Interviewer: This site on the RNA-binding protein KhpA, from Candidatus Levybacteria, mixes charged loops, exposed strand backbone and a partly nonpolar helix. How does an antibody cover it while replacing the water around its polar groups?

The target is: MKDKLVTLVKSIVEQEDKVEVEESSEGGVVNLTIKVDPEEIGKVIGKGGKVIKSLRNVMKIAAMKQNIKVFVNLAENPQ

The starting Fv is: VH: EVQLQQSGAELVKPGASVKLSCTASGFNIKSYYIHWVKQRPEQGLEWIGRIYPKKGDTRYDPKFQGKATITADTSSNSAYLQVSSLTSEDTAVYYCARLSPQNLVLDYWGQGTSVTVSS VL: DIQMTQTTSSLSASLGDRVTISCRASQDADDLVNWYQQKPDGTVKLLIYYAEVLQSGVPSRFSGSGSGTDYSLTISNLEQEDVATYFCQQFKKYPYTFGGGTKLEIK

The two are predicted to dock like this:
Amino acid sequence: MKDKLVTLVKSIVEQEDKVEVEESSEGGVVNLTIKVDPEEIGKVIGKGGKVIKSLRNVMKIAAMKQNIKVFVNLAENPQ
Amino acid sequence: EVQLQQSGAELVKPGASVKLSCTASGFNIKSYYIHWVKQRPEQGLEWIGRIYPKKGDTRYDPKFQGKATITADTSSNSAYLQVSSLTSEDTAVYYCARLSPQNLVLDYWGQGTSVTVSS
Amino acid sequence: DIQMTQTTSSLSASLGDRVTISCRASQDADDLVNWYQQKPDGTVKLLIYYAEVLQSGVPSRFSGSGSGTDYSLTISNLEQEDVATYFCQQFKKYPYTFGGGTKLEIK
């Protein structure tokens, strides 16, 4: 799950080397937290939140194949 | 029901310090960012800073560095704002608000705490 | 720092009117702009986030628009309960700054 989200986010931003995804698991729920260059969080969110919504939809489908629940979160200014 | 309950009004003297509390119900503060906002009489809102209680890290507007200290106690589900070396410029209403990591917005606000600094 | 400017500090309108409140960022905010309502009793509520997304539970007569440096909040079919001060906020960069507010009154 983590690596798939990293790949997707790297395709959206210019500063690919600053992309990180933190994973935490609790009771069959996986939380993935996206970290990017603070100047590029707007690209991950997208107009009206459309990009982050699309990322969530893709990750939801991938998680369903493995019978797990995934939540995609954003880090607030990760510096 | 999500709520942030703030402590009661304070009347304090110049040069003193005050510590304001913000207690959450309906969610665990460990999983959210807690922000503090100042509003002086007849003026707009000023962002002070925030804490992420899960990690304990803080960020401040440079104007509040050394003036404001934000802490949290996850066992009491509470965040705190300490304002030191009080002057008349610190007379304000202070709000706490939560920020969800899901969307990065301040979706619930406390009722505010009035602080009056008078000599 | 990104400064947020609301040039209109107060605005008077009639019930049923359509009002628009403007907010200008000193630099591109990437649509990372929120709108808040502060009622006369001091209660603060999120209305709009990401410049245009309506928060759950907020009446559809509220809408947001804008991009780049220019953002606006529109209230259609003005109601008495809309008497409040409205603030924009950017959350692109620390410090997360607010506009000076626009006080709306019903005449």

Designer: All structures and outcomes here are computed, and none has experimental support. HC and LC mark the binder's heavy and light chains, unprefixed residues are the target's, and numbering is sequential along each chain.

At the start, the target's E76 is surrounded by HC Y33, H35, R50, L99 and L104, with LC Y94 and Y96. HC P101 pairs with the backbone of L74, and the light chain makes salt bridges to E39 and K47. Each candidate is built on and compared with the parent, the best design so far. Its mutations carry forward only if it becomes the new parent.

Interviewer: With HC R to H at position 59, LC D to S at position 31 and LC F to L at position 91, would binding get stronger?

Designer: No, predicted binding stays about the same. HC 59 loses its hydrogen bond to the Q79 backbone, LC 31 its salt bridge to K47, and LC 91 a glancing contact with I45. These interactions seem dispensable here.

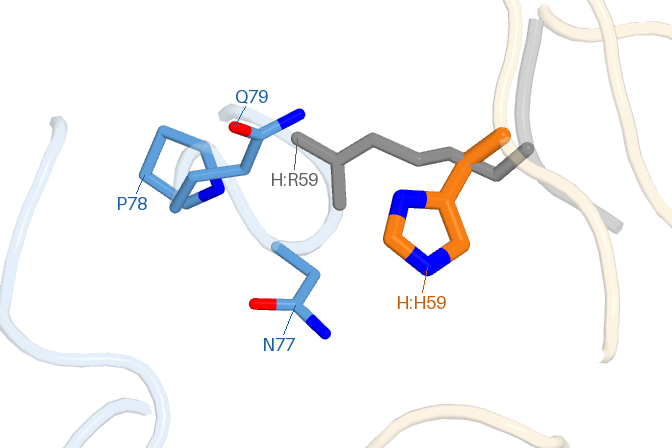
HC R to H at position 59, with the old side chain gray, the new one orange, and target N77, P78 and Q79 blue. These views use one predicted model apiece and draw its polar contacts as dashes; the discussion ignores those that don't recur across predictions.

Interviewer: Take HC P to T at position 101, Q to F at position 102 and V to T at position 105. Does that bind more tightly than the parent?

Designer: No, less tightly in the prediction. HC T101 adds a hydrogen bond to N73 and HC F102 rests against R56, both keeping their backbone bonds, while HC 105 stays out of contact. Elsewhere, packing against E76, G48 and N77 is lost. Removing a rigid proline may unsettle the loop, though that mutation isn't isolated.

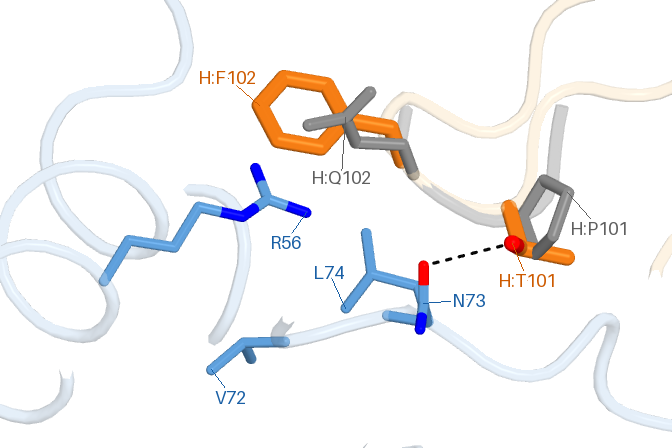
HC Q to F at position 102 and P to T at position 101, beside target R56, N73 and L74.

Interviewer: How does HC K to E at position 55 fare?

Designer: About equally, as modelled. The lysine bridges to E22 but sits near the like-charged K35, while glutamate engages neither. Losing an attraction and a repulsion may cancel out. The backbone bond from LC G66 to K47 also goes.

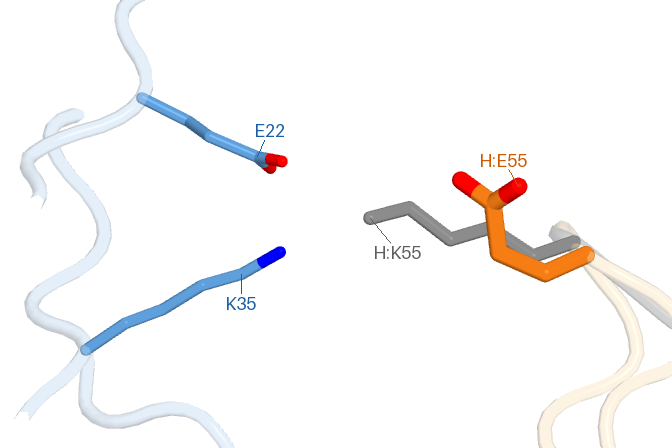
HC K to E at position 55, with target E22 and K35.

Interviewer: Do LC D to N at position 31, E to D at position 52 and K to R at position 93 gain or lose affinity?

Designer: They gain predicted affinity, making this the new parent. LC 31 and 52 give up their salt bridges to K47, while LC R93 keeps the one to E39. LC Y94 shifts from N77 to P78, which LC Y96 now also meets, and LC G66 releases K47. Better seating of the tyrosines may outweigh the lost bridges, but no single mutation can take the credit.

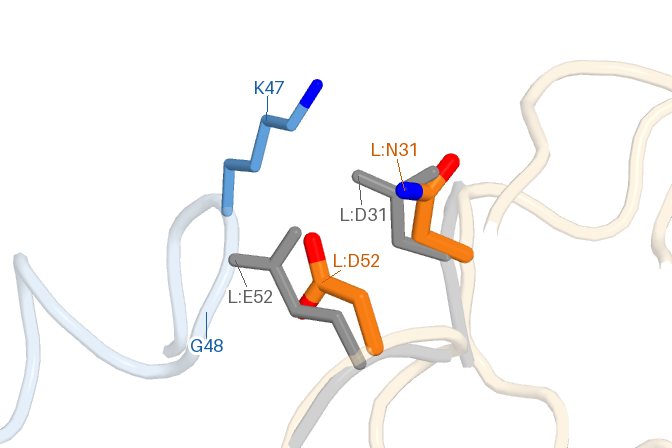
LC E to D at position 52 and D to N at position 31, near target K47 and G48.

Interviewer: Is the binder tighter or looser with HC R to E at position 50, LC R to Y at position 93 and LC Y to L at position 96?

Designer: Much looser, by prediction. HC R50 offers E76 a salt bridge and a bond to its backbone, whereas glutamate puts acid beside acid. LC L96 loses the tyrosine's hydrogen bond and packing there. LC Y93 still bonds to E39, but without a charge. Poorly satisfied E76 is the likely problem.

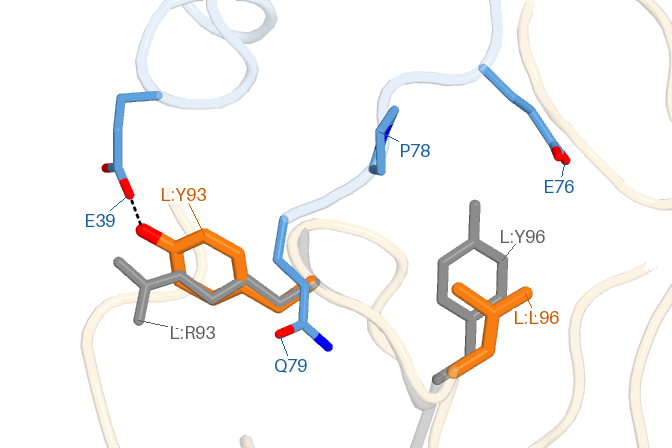
LC R to Y at position 93 and Y to L at position 96, with target E39, E76, P78 and Q79.

Interviewer: Would HC Y to W at position 33, LC L to S at position 32 and LC F to Y at position 91 improve our hit?

Designer: No, a large predicted setback, with no reliable placement on the target. In the parent, HC Y33 lies against E76 and bonds to its backbone, while the other two make only marginal contact. Tryptophan is bulkier and lacks the hydroxyl, which could matter, but there are no new contacts to check.

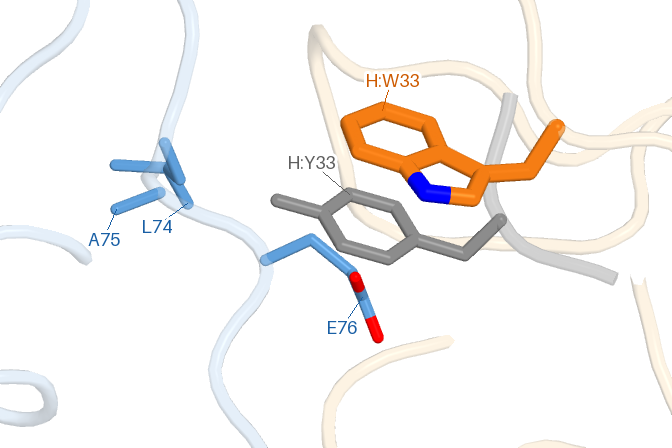
HC Y to W at position 33, with target L74, A75 and E76.

Interviewer: If the binder carries HC K to N at position 55, HC P to T at position 101 and LC D to S at position 30, does binding strengthen?

Designer: No, it is expected to weaken sharply. HC 55 loses its bridge to E22, and LC 30 its faint contact with E39 and G42. HC T101 again bonds to N73. Since an earlier loss of the E22 bridge is tolerated, suspicion falls on replacing the proline, without proof.

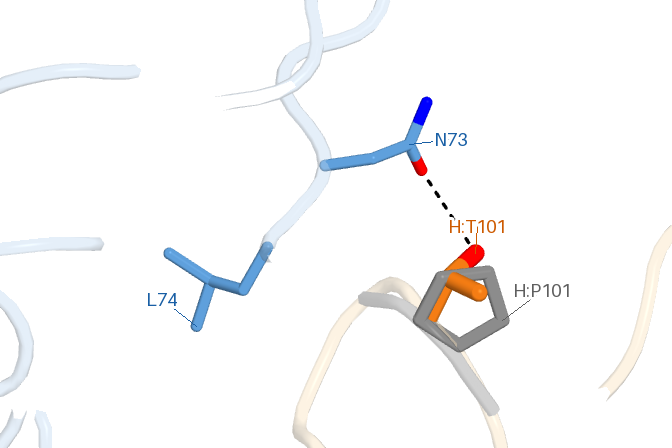
HC P to T at position 101, beside target N73 and L74.

Interviewer: Does LC K to L at position 92 bind more tightly than the parent?

Designer: No, the model has it binding less tightly. The lysine forms a salt bridge with E39, while leucine only grazes P78. As a lone mutation, it suggests that positive charge is useful here.

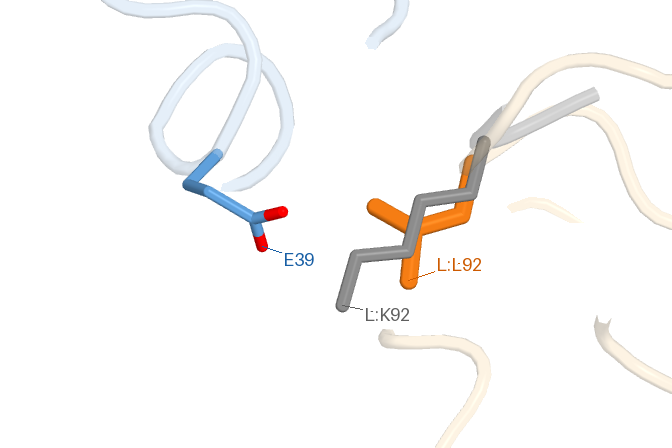
LC K to L at position 92, with target E39.

Interviewer: How does a candidate with HC L to R at position 99, LC Y to R at position 50 and LC Y to K at position 94 fare?

Designer: Far worse, with no dependable predicted arrangement. In the parent, HC L99 and LC Y94 enclose E76, and LC Y50 covers I45 and G49. Positive charges might seem suited to a nearby glutamate, but they are costly to bury and probably cannot replace that shaped surface.

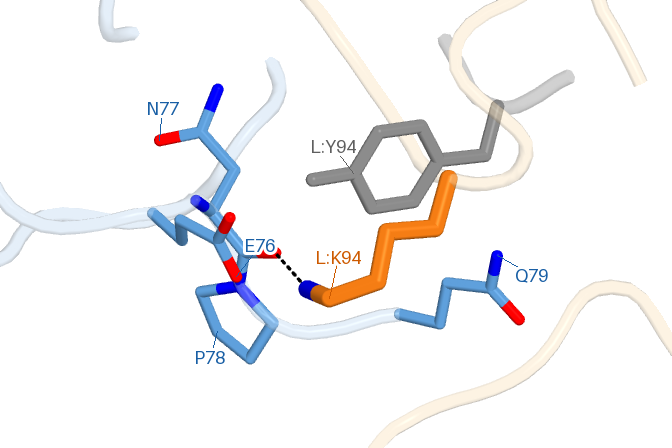
LC Y to K at position 94, with target E76 through Q79.

Interviewer: Does HC L to M at position 106 gain or lose affinity?

Designer: It gains computed affinity and becomes the parent. Neither side chain holds a contact with the target, so contacts don't explain this. Flexible methionine might help its loop settle.

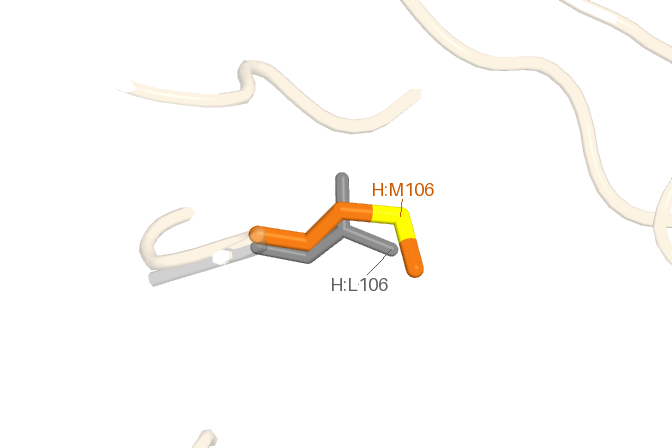
HC L to M at position 106, with no target residue near enough to draw.

Interviewer: Tighter or looser with HC Y to V at position 33, R to N at position 59 and P to F at position 101?

Designer: Far looser in the model. HC V33 hardly reaches E76 and cannot make the tyrosine's hydrogen bond, and LC Y96 loses its packing there too. HC N59 drops a bond to the P78 backbone. HC F101 keeps the strand contacts, so the visible damage centres on E76.

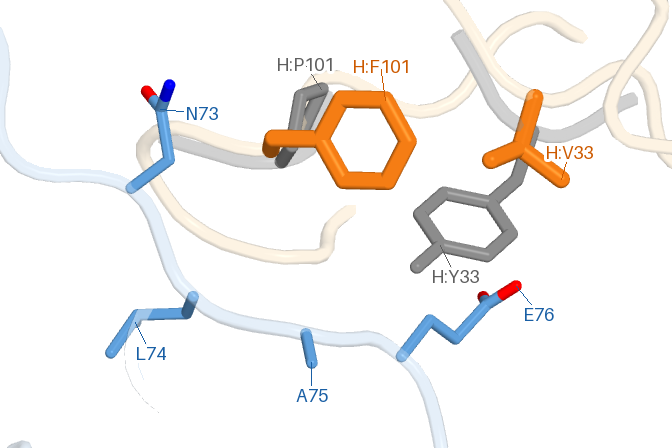
HC P to F at position 101 and Y to V at position 33, with target N73 through E76.

Interviewer: Would swapping in HC R to I at position 50, LC D to R at position 52 and LC Y to F at position 94 be an improvement?

Designer: No, the prediction is a severe setback, and the complex is too uncertain to read. Isoleucine removes the charge that pairs with E76, and phenylalanine removes a hydroxyl that bonds to it. LC D52 only skims G48 in the parent, so stranding E76 seems the likelier cause.

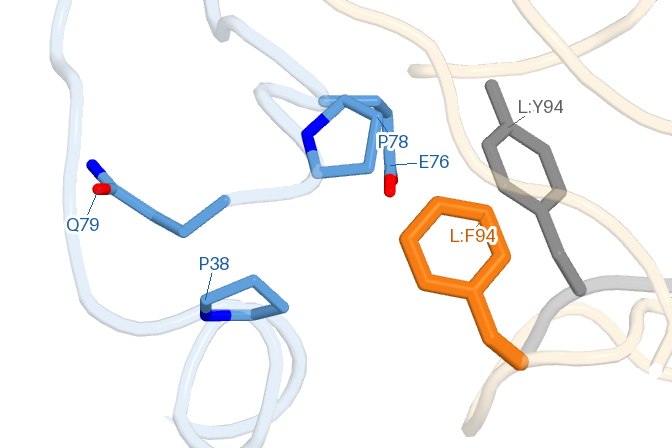
LC Y to F at position 94, with target P38, E76, P78 and Q79.

Interviewer: Would binding strengthen with HC R to Y at position 50, HC L to Q at position 99 and LC R to H at position 93?

Designer: No, predicted binding weakens greatly. HC Y50 merely leans on E76, and although HC Q99 adds a hydrogen bond to it, HC H35 loses one and LC Y96 loses packing. LC H93 trades the E39 salt bridge for a hydrogen bond and packing. Neutral partners apparently substitute poorly for the arginines.

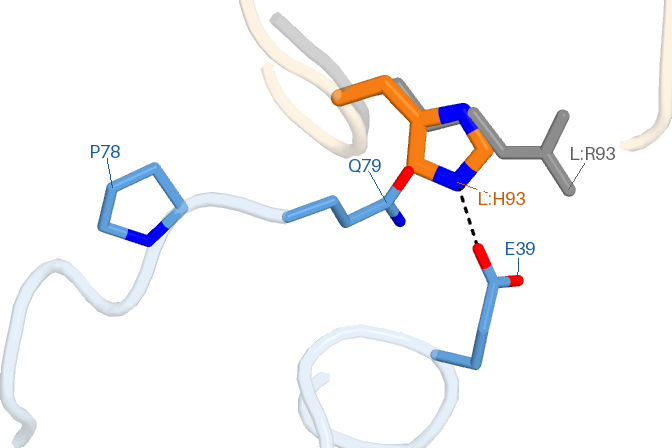
LC R to H at position 93, with target E39, P78 and Q79.

Interviewer: Does LC L to V at position 32 give a tighter binder?

Designer: No, it is modelled as binding far less tightly. Leucine lies against G42, where the lack of a side chain exposes the helix. The shorter, beta-branched valine meets I45 instead, and HC R50 gains packing on E76. Reach and shape may matter, though these contacts hardly explain so large a loss.

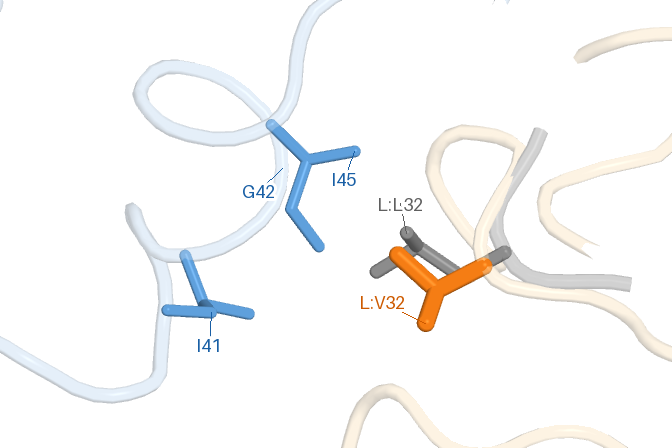
LC L to V at position 32, beside target I41, G42 and I45.

Interviewer: How do HC K to R at position 54, K to N at position 55 and Q to W at position 102 fare?

Designer: Better in the prediction, and this becomes the parent. HC 54 goes from brushing S24 to a salt bridge with E26, while HC 55 gives up E22. HC W102 keeps the backbone bond to R56 and lays its broad ring against R56 and F71, a pairing that suits both arginine and an aromatic neighbour. HC R59 also gains a bond to N77. Any of these gains could contribute.

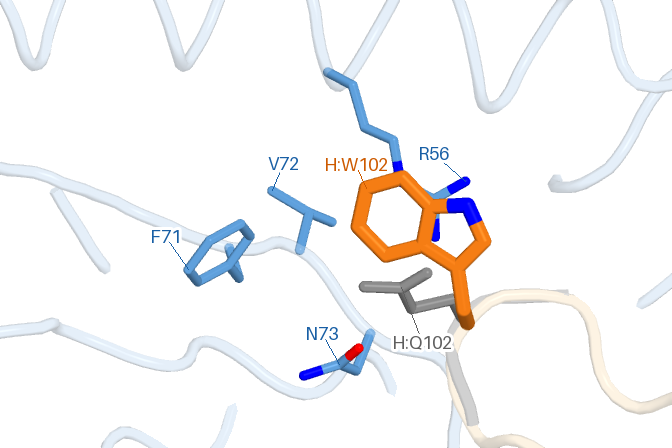
HC Q to W at position 102, with target R56 and F71 through N73.

Interviewer: Is affinity gained or lost with HC W to F at position 102, LC V to E at position 53 and LC Y to L at position 96?

Designer: A great deal of predicted affinity is lost. HC F102 retains R56 but no longer reaches F71. LC L96 cannot hydrogen-bond to E76 and scarcely meets it. LC E53 sits against G48 as valine does, so the aromatic replacements are the more evident suspects.

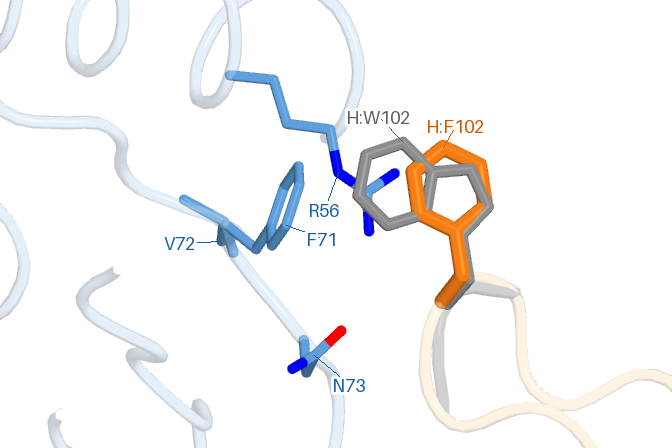
HC W to F at position 102, with target R56 and F71 through N73.

Interviewer: Is a candidate with LC F to Y at position 91, Y to R at position 94 and Y to S at position 96 tighter or looser?

Designer: Much looser, as computed. Both tyrosines' hydrogen bonds to E76 disappear: LC R94 lies against Q79 instead, and LC S96 makes no lasting contact. LC 91 loses its slight touch on I45. Again, opening the enclosure around E76 looks costly.

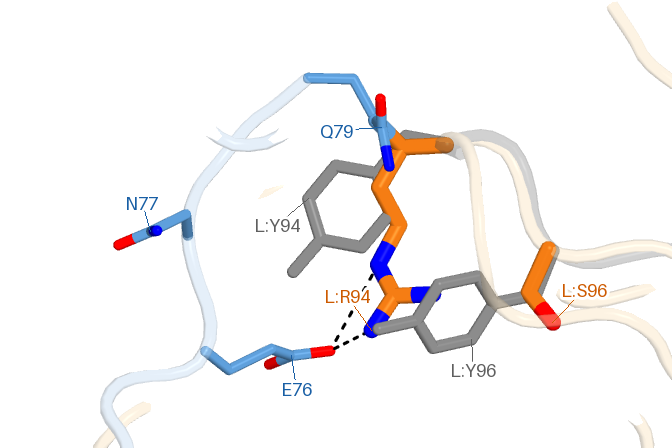
LC Y to R at position 94 and Y to S at position 96, with target E76, N77 and Q79.

Interviewer: Would HC L to F at position 104 improve on the parent?

Designer: No, it is a major predicted setback. Phenylalanine keeps leucine's contacts with I41, L74 and E76 and adds A75, while HC R59 loses a bond to N77. The contacts don't account for the size of the drop, but the ring may crowd a space that leucine already fills.

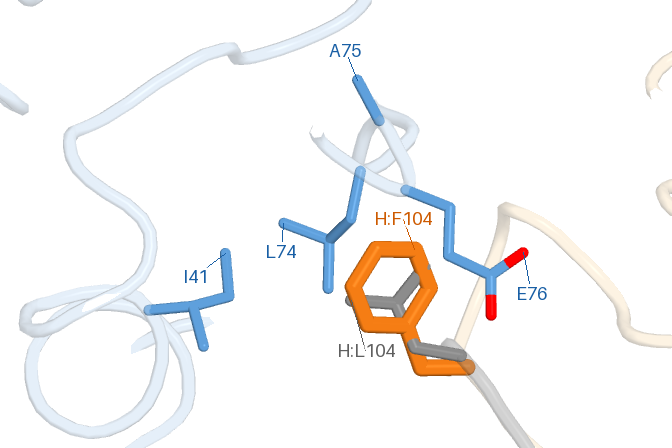
HC L to F at position 104, among target I41, L74, A75 and E76.

Interviewer: Which design is best overall?

Designer: The one carrying HC R54, N55, W102 and M106, with LC N31, D52 and R93. It is predicted to bind far better than the start, with a confidently modelled interface.

Its sequence is: VH: EVQLQQSGAELVKPGASVKLSCTASGFNIKSYYIHWVKQRPEQGLEWIGRIYPRNGDTRYDPKFQGKATITADTSSNSAYLQVSSLTSEDTAVYYCARLSPWNLVMDYWGQGTSVTVSS VL: DIQMTQTTSSLSASLGDRVTISCRASQDADNLVNWYQQKPDGTVKLLIYYADVLQSGVPSRFSGSGSGTDYSLTISNLEQEDVATYFCQQFKRYPYTFGGGTKLEIK

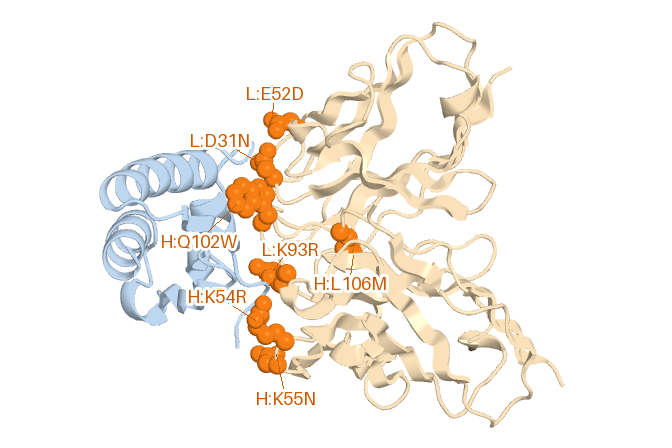
The final complex, with the target pale blue, the binder pale orange and side chains that differ from the start as orange spheres.

Interviewer: What does this target want from a binder?

Designer: Above all, the predictions favor enclosing E76 with a positive charge from HC R50, hydrogen bonds from HC Y33, HC H35, LC Y94 and LC Y96, and aliphatic walls from HC L99 and L104. Along the strand, they favor proline at HC 101 and a broad aromatic at HC 102 spanning R56 and F71, with arginine at HC 54 reaching E26. The helix appears to suit leucine at LC 32 and tyrosine at LC 50. Positive side chains at LC 92 and 93 suit E39, although only LC R93 bridges to it in the final model. Salt bridges to K47 and E22 seem optional.

The predictions argue against removing E76's polar partners, putting an acid beside it, enlarging HC L104 or shortening LC L32. The last two rest on single mutations, while most of the other preferences are inferred from mutations made together.